# Mutating a minibinder against an AraC family regulator

The target is an AraC family transcriptional regulator from Eubacterium limosum, possibly just one domain of it. The starting design is a helical minibinder of 66 residues. Every structure and binding effect described here is a computed prediction, however plausible, and none has been measured.

Target: MHYEITELSPRTITGITARNNNFSPGSAEVIGGLWQQLYNGVYLGIPDKVNSRTIALYNHYESDEKGDYDITVGCETAPSAPLPQGLSVQTIPGGRYARFRVQGDVQSAVTDFWQALWQLPLDRRFEADFEEYTGTDPQNMTIDIYISLR

Starting design: RLFFYFIRVLRKIEELEEAGASDEEIERVMDEFESYFLERAPDPEEVEEIRSHFESIREAFRKRRR

Modelled complex:
């Protein structure tokens, strides 16, 4: 897999958050349910979006990919954005990230990425990892995936 | 599944709002999108999902205009 090392400034994400674990029954439905809520109308209710891209943020890891984590689905917002009832605000910390660019069908491309990532000898920090979605065609999206590094 | 296809609708609504389109024009565009998805629905379960989704989008849109 090809990636570039980059350094990011902190970013603010507003969205819907749930606690998840990849080895629990129904873990895929937790993530899918957040996306469903976003596109059923929550997207329109996120104030002060800095752009139209959607973000899936994985943070607050208990340990590594085998433990519990928070998943937030939403958008980047101004740091001063108000927080509507029922939504949460998260911070993507500044620091070093491996940036991967994934293109194709949104459902399979993201799944295939994570399966490949778990086999890659990458020095992961397990602090904040996120997917940033560009475009409107789910069969041909561009997804930038950032993996936090030590 | 279908929710990723709906990003086009949400993006278009925002685009029209930024361009100063009337509420009537935006509602008409939502109706056009709904018809597009309904014509391509393979079974009654997806028809109901599409209708429920557009009801939710309309409600969210109208709430913002109050």
């Amino acid at each position: 897999m090809h990636y570039e090392i980059t350094e990011l400034s902190p970013r603010t994400i507003t969205g819907i958050t749930a606690r998840n674990n990849n080895f629990s029954p129904g873990s895929a439905e937790v993530i899918g349910g957040l996306w469903q809520q976003l596109y059923n109308g929550v997207y329109l209710g996120i104030p002060d979006k800095v752009n139209s891209r959607t973000i899936a943020l994985y943070n607050h890891y208990e340990s590594d990919e085998k433990g519990d984590y928070d998943i937030t689905v939403g958008c980047e917002t101004a740091p001063s954005a108000p927080l509507p009832q029922g939504l949460s605000v998260q911070t993507i910390p500044g620091g070093r990230y491996a940036r991967f660019r994934v293109q194709g069908d949104v459902q399979s491309a993201v799944t295939d990425f994570w399966q490949a990532l778990w086999q890659l000898p990458l020095d992961r920090r397990f602090e904040a990892d996120f997917e940033e979605y560009t475009g409107t065609d789910p069969q041909n999206m561009t997804i930038d995936i950032y993996i936090s590094l030590r | 599944r279908l929710f990723f296809y709906f990003i086009r609708v949400l993006r278009k609504i925002e685009e029209l709002e930024e361009a100063g389109a009337s509420d009537e024009e935006i509602e008409r565009v939502m109706d056009e999108f709904e018809s597009y998805f309904l014509e391509r629905a393979p079974d009654p379960e997806e028809v109901e999902e599409i209708r429920s989704h557009f009801e939710s989008i309309r409600e969210a849109f109208r709430k913002r205009r109050r």

The binder sits on the target with its first and third helices. On helix 1, F4 lies among target W35, Y39, V106 and P138, while I7 and L10 rest on target Y39 and Y43. Binder R8 and E14 form salt bridges with target D137 and K49. Helix 3, from H53 to R64, runs past target N40, G41 and L44. Each mutant is built on the running best and compared with it.

1. F4V with I7M is expected to hurt. V4 keeps only target P138, losing W35, Y39 and V106, while M7 trades target T136 for T54. Binder Y5 and R8 also lose polar links. Valine is probably too short to fill the ring's place, and the starting design stays.

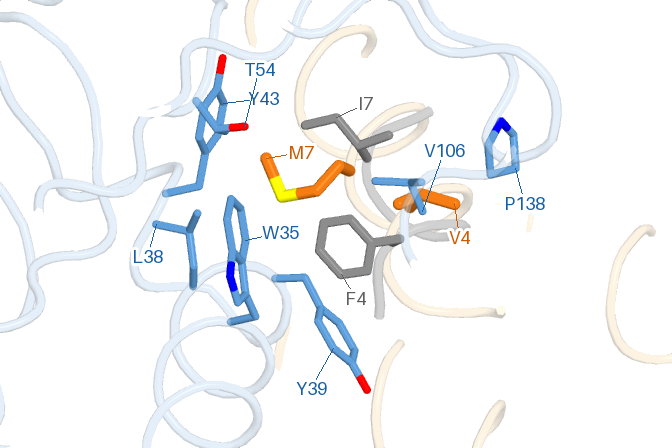
F4V and I7M near target W35, Y39 and P138, with old side chains gray, new ones orange and target residues blue. Here and below, any dashes link polar atoms that lie close in one sampled model; the text counts only contacts that most of the models share.

2. F4W is expected to be a much stronger binder, and becomes the running best. Tryptophan keeps all of phenylalanine's partners and also reaches target Q107 and Y133. Its larger ring system likely fills this mostly hydrophobic pocket more completely.

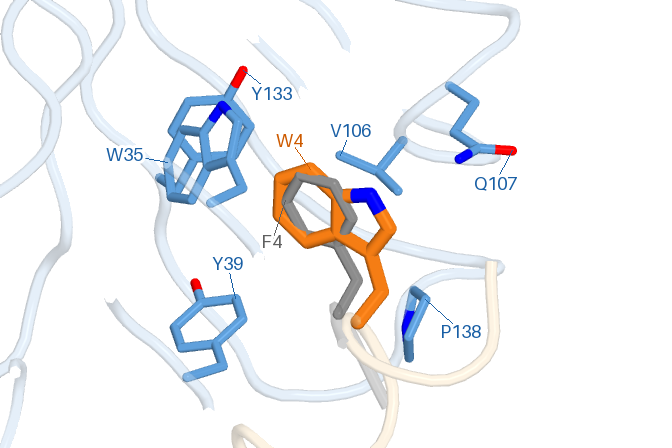
F4W with target W35, Y39, V106, Q107, Y133 and P138.

3. With R11T, E14H and A60S, predicted binding is sharply reduced, so none is kept. T11 loses arginine's hydrogen bond to the backbone of target S52. H14 gives up the salt bridge to target K49 and the hydrogen bond to Y43. S60 gains a bond to the backbone of target G41, apparently too little compensation.

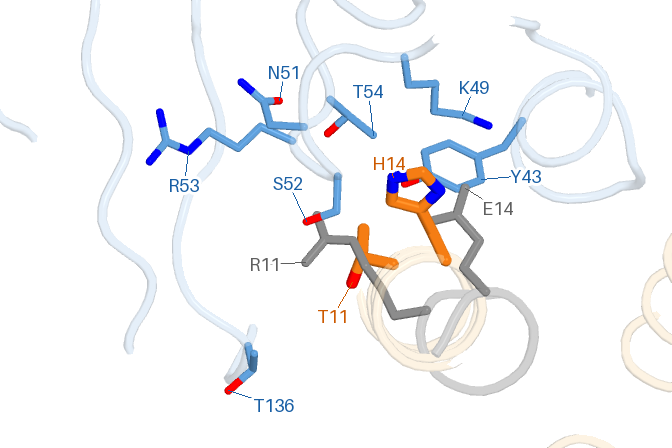
R11T and E14H beside target Y43, K49 and S52.

4. E14I plus H53Y is expected to hurt badly and is dropped. No reliable bound arrangement emerges, so there are no new contacts to read. Isoleucine cannot reproduce E14's polar links to target K49 and Y43, and tyrosine may be too bulky where H53 bonded to target N40.

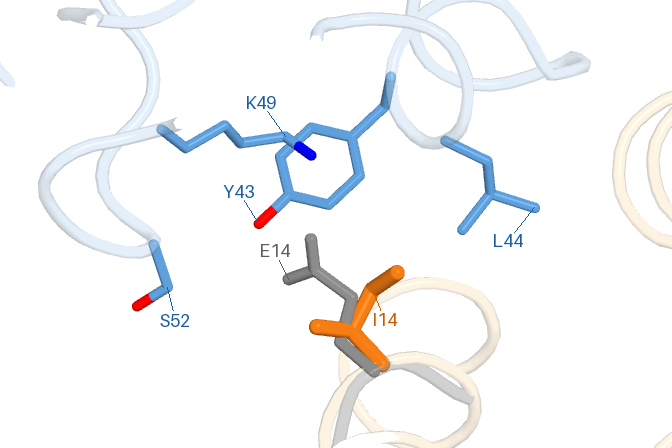
E14I overlaid on the earlier design's pose, near target Y43 and K49.

5. F3Y, I7H and R11L together improve predicted binding, and all carry forward. Y3 adds target Y39 to its contacts with W35 and Q36. H7 lies against target Y39, Y43 and T136 and hydrogen-bonds to the S52 backbone, as R11 used to, while L11 settles on target Y43. Histidine may suit this spot by being both flat and polar, though the credit cannot be divided. The gain comes despite losing R8's salt bridge and E14's hydrogen bond.

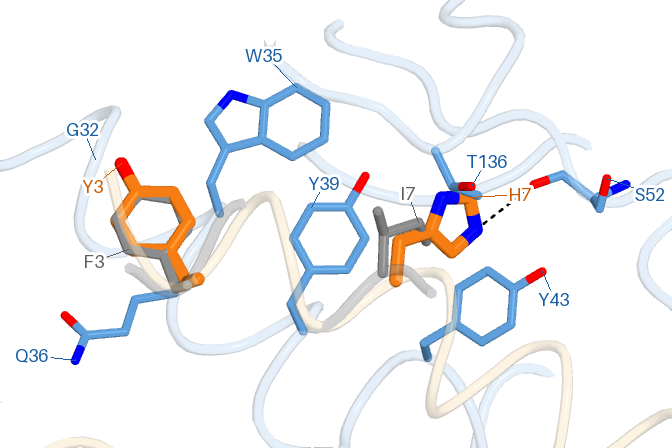
I7H and F3Y among target W35, Q36, Y39, Y43 and S52.

6. The W4Y, Y5A and A60W mutant is expected to be a far weaker binder, has no dependable pose, and is set aside. It shrinks the ring in the pocket, removes Y5's contacts with target P138 and Q139, and puts a huge side chain where A60 met target G41. Any of these could be responsible.

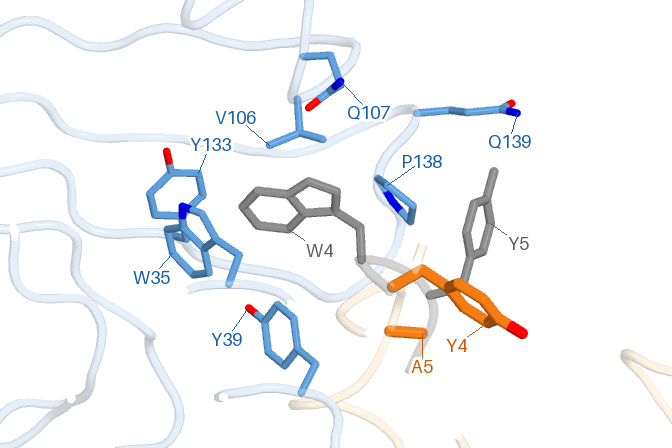
W4Y and Y5A overlaid on the earlier design's pose, near target W35, P138 and Q139.

7. A60G with R64Q greatly reduces predicted binding, leaving the running best as it is. G60 no longer holds target G41, and Q64 only grazes target L44, where arginine had packed and bonded to the backbone. Removing a positive charge near target K49 does not make up for this. Glycine may also loosen the helix.

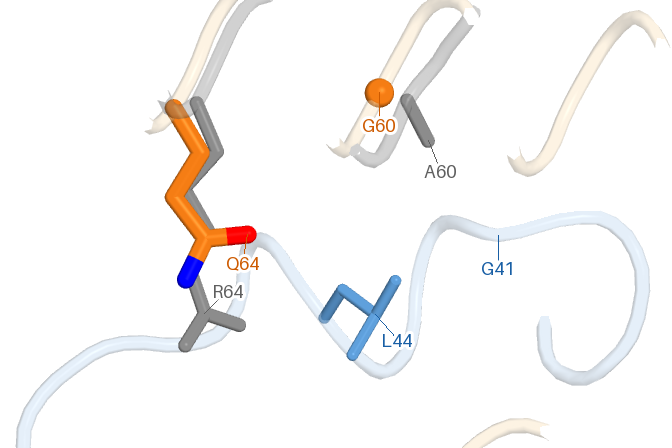
R64Q and A60G beside target G41 and L44.

8. H7D and S56E are expected to hurt severely, and neither is retained. The model finds no convincing placement. H7 had nestled against target Y39 and Y43, where burying aspartate's charge would probably be costly. Glutamate might also crowd target N40, which the small S56 touched.

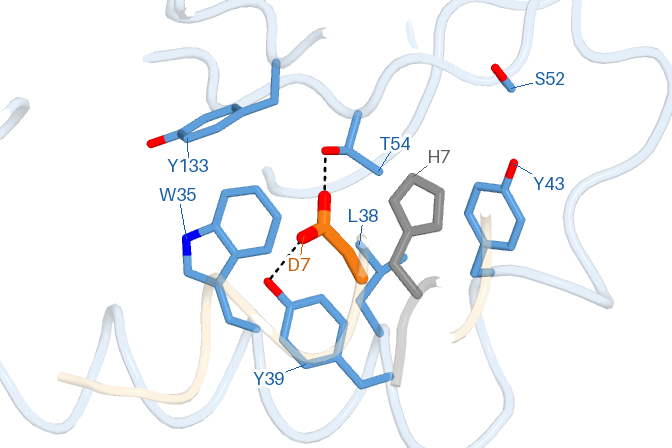
H7D near target Y39, Y43 and S52.

9. For W4I, R8L and F61N, predicted binding falls steeply, the pose is uncertain, and the mutant is discarded. Isoleucine lacks the broad ring that spanned the pocket, and leucine cannot make R8's side-chain bond to the backbone of target T136. F61 only brushed target L44, so any harm from asparagine might lie in the binder's own packing.

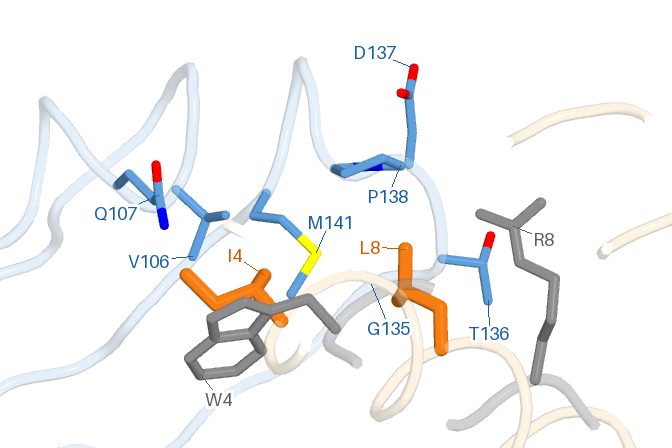
W4I and R8L near target V106, T136 and P138.

10. F6L with D43S is expected to help, giving a new running best. The contacts do little to explain why. L6 lightly touches target Y39 and N40, where F6 grazed Y39, and binder residue 43 sits in a loop with no lasting target contact before or after.

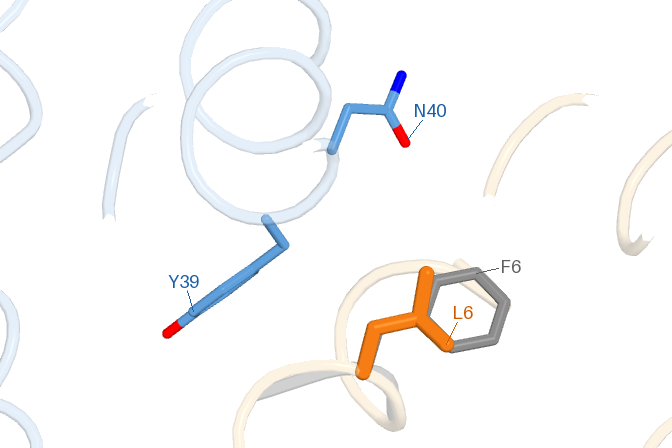
F6L beside target Y39 and N40.

11. W4Q and R8A leave predicted binding much reduced and are not kept. Q4 holds only target P138, abandoning W35, Y39, V106 and Y133. A8 still touches target T136 but loses the hydrogen bond. The emptied pocket looks like the larger loss.

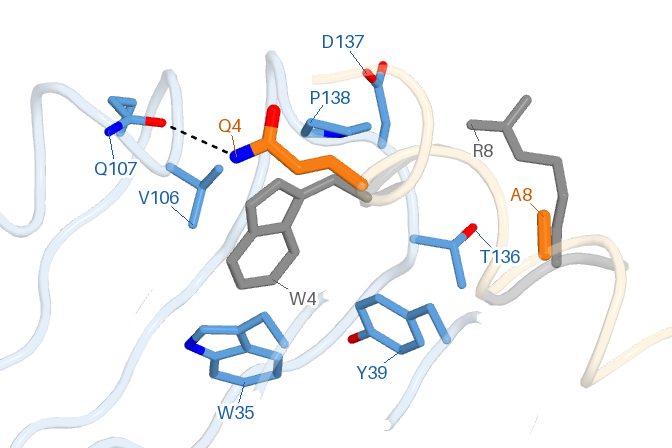
W4Q and R8A with target W35, Y39, T136 and P138.

12. L6Y is expected to be a weaker binder, so leucine stays. Tyrosine still skims target Y39 but no longer N40. Nearby, binder H53 shifts its contacts and I57 stops packing against target N40, suggesting that the larger ring disturbs how helix 3 sits.

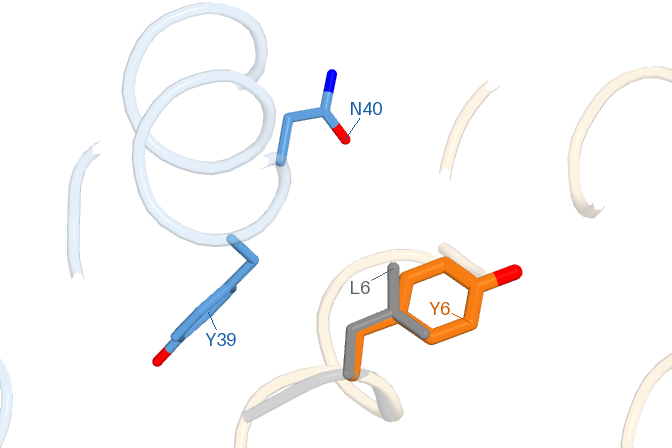
L6Y next to target Y39 and N40.

13. I57N with R64K is expected to hurt a great deal and goes no further. N57 bonds to the backbone of target Y39 and G41 and touches L44, but loses isoleucine's packing and backbone bond with N40. K64 keeps the bond to target L44 without the packing. Binder W4 and H7 also lose contacts, so the new hydrogen bonds may come at the price of the overall fit.

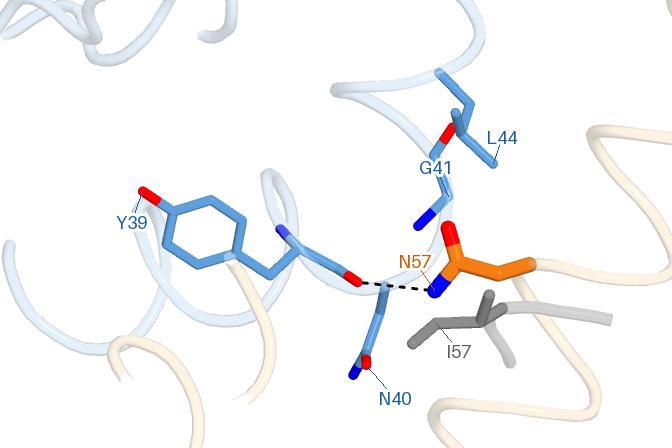
I57N among target Y39, N40, G41 and L44.

14. R8L, L11F and I13Y give far weaker predicted binding and no trustworthy pose, so the running best stands. L11 had fitted against target Y43 and S52, and I13 against target L44. Aromatic rings may be too large there, and R8's bond to target T136 is removed as well.

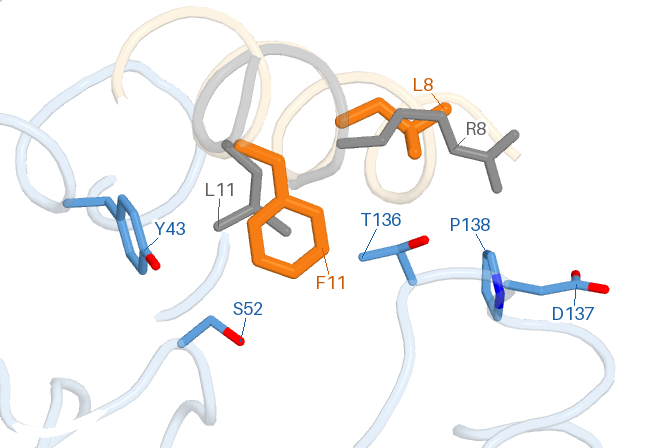
L11F and R8L overlaid on the earlier design's pose, near target Y43, S52 and T136.

15. With R8A and R64I, predicted binding is essentially unchanged, and the pair is not adopted. Both arginines give up hydrogen bonds to the target backbone, yet A8 still touches target T136 and I64 packs against target L44. Unless the effects cancel, those bonds matter little, which points to W4Q as the main problem in mutant 11.

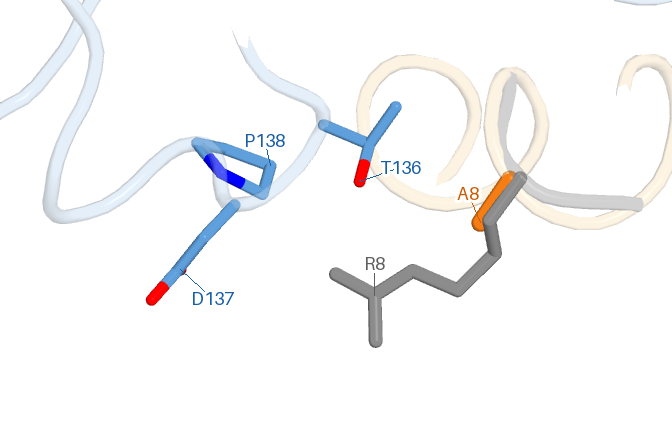
R8A beside target T136, D137 and P138.

16. H53S with R64I is expected to be a stronger binder and takes over as the running best. S53 loses contact with target Q36 but keeps the hydrogen bond to N40 with less bulk. I64 offers a nonpolar surface to target L44. The previous mutant hints that serine contributes, but neither substitution is tested alone.

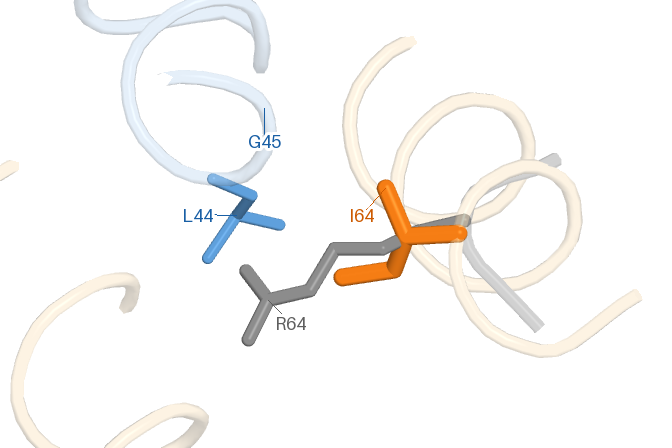
R64I next to target L44 and G45.

17. R1S makes no real difference to predicted binding, and arginine remains. Serine loses the salt bridge to target D105 and the hydrogen bond to Q107, which it now only brushes. Such links at an exposed chain end probably add little.

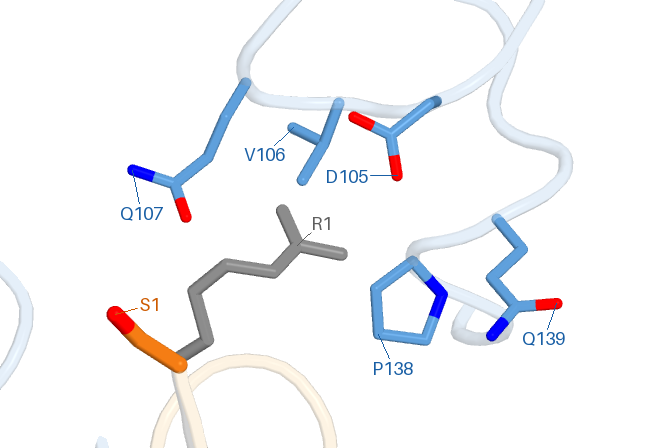
R1S near target D105 and Q107.

The overall best is mutant 16, which carries F3Y, F4W, F6L, I7H, R11L, D43S, H53S and R64I. It has a confidently modelled interface and is expected to bind much more strongly than the starting design.

Final design: RLYWYLHRVLLKIEELEEAGASDEEIERVMDEFESYFLERAPSPEEVEEIRSSFESIREAFRKIRR

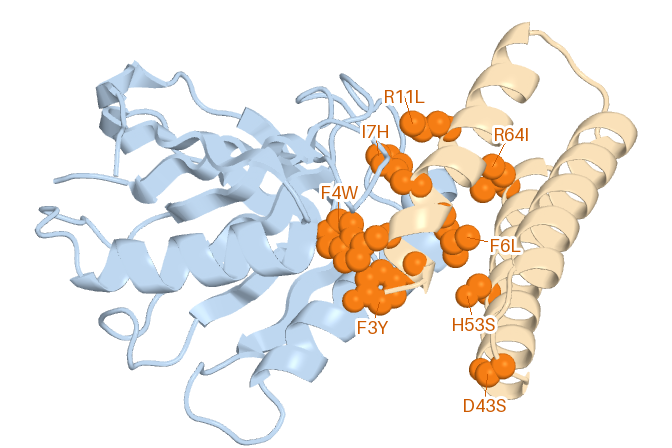
The final complex, with the target pale blue, the binder pale orange and side chains that differ from the start as orange spheres.

For this target, the predictions most clearly favor tryptophan at binder position 4, filling the pocket of target W35, Y39, V106, Y133 and P138. Along the rest of helix 1, they favor rings at 3 and 7 against target Y39, with histidine at 7 also reaching the S52 backbone. Aliphatic residues at 10, 11 and 13 cover target Y43 and L44, and glutamate at 14 pairs with target K49. Helix 3 fares best with small residues at 53, 56 and 60 and isoleucine at 57, close against target N40 and G41, and with a side chain at 64 that packs on target L44. Much of this rests on combined substitutions, so it is less certain than the preference at 4.

The predictions argue against tyrosine at 6 and anything smaller than tryptophan at 4. More tentatively, they disfavor a negative charge at 7, losing the one at 14, and large aromatics at 11, 13, 53 or 60. The arginines at 1, 8 and 64 appear replaceable, which suggests that close packing counts for more here than polar links around the rim.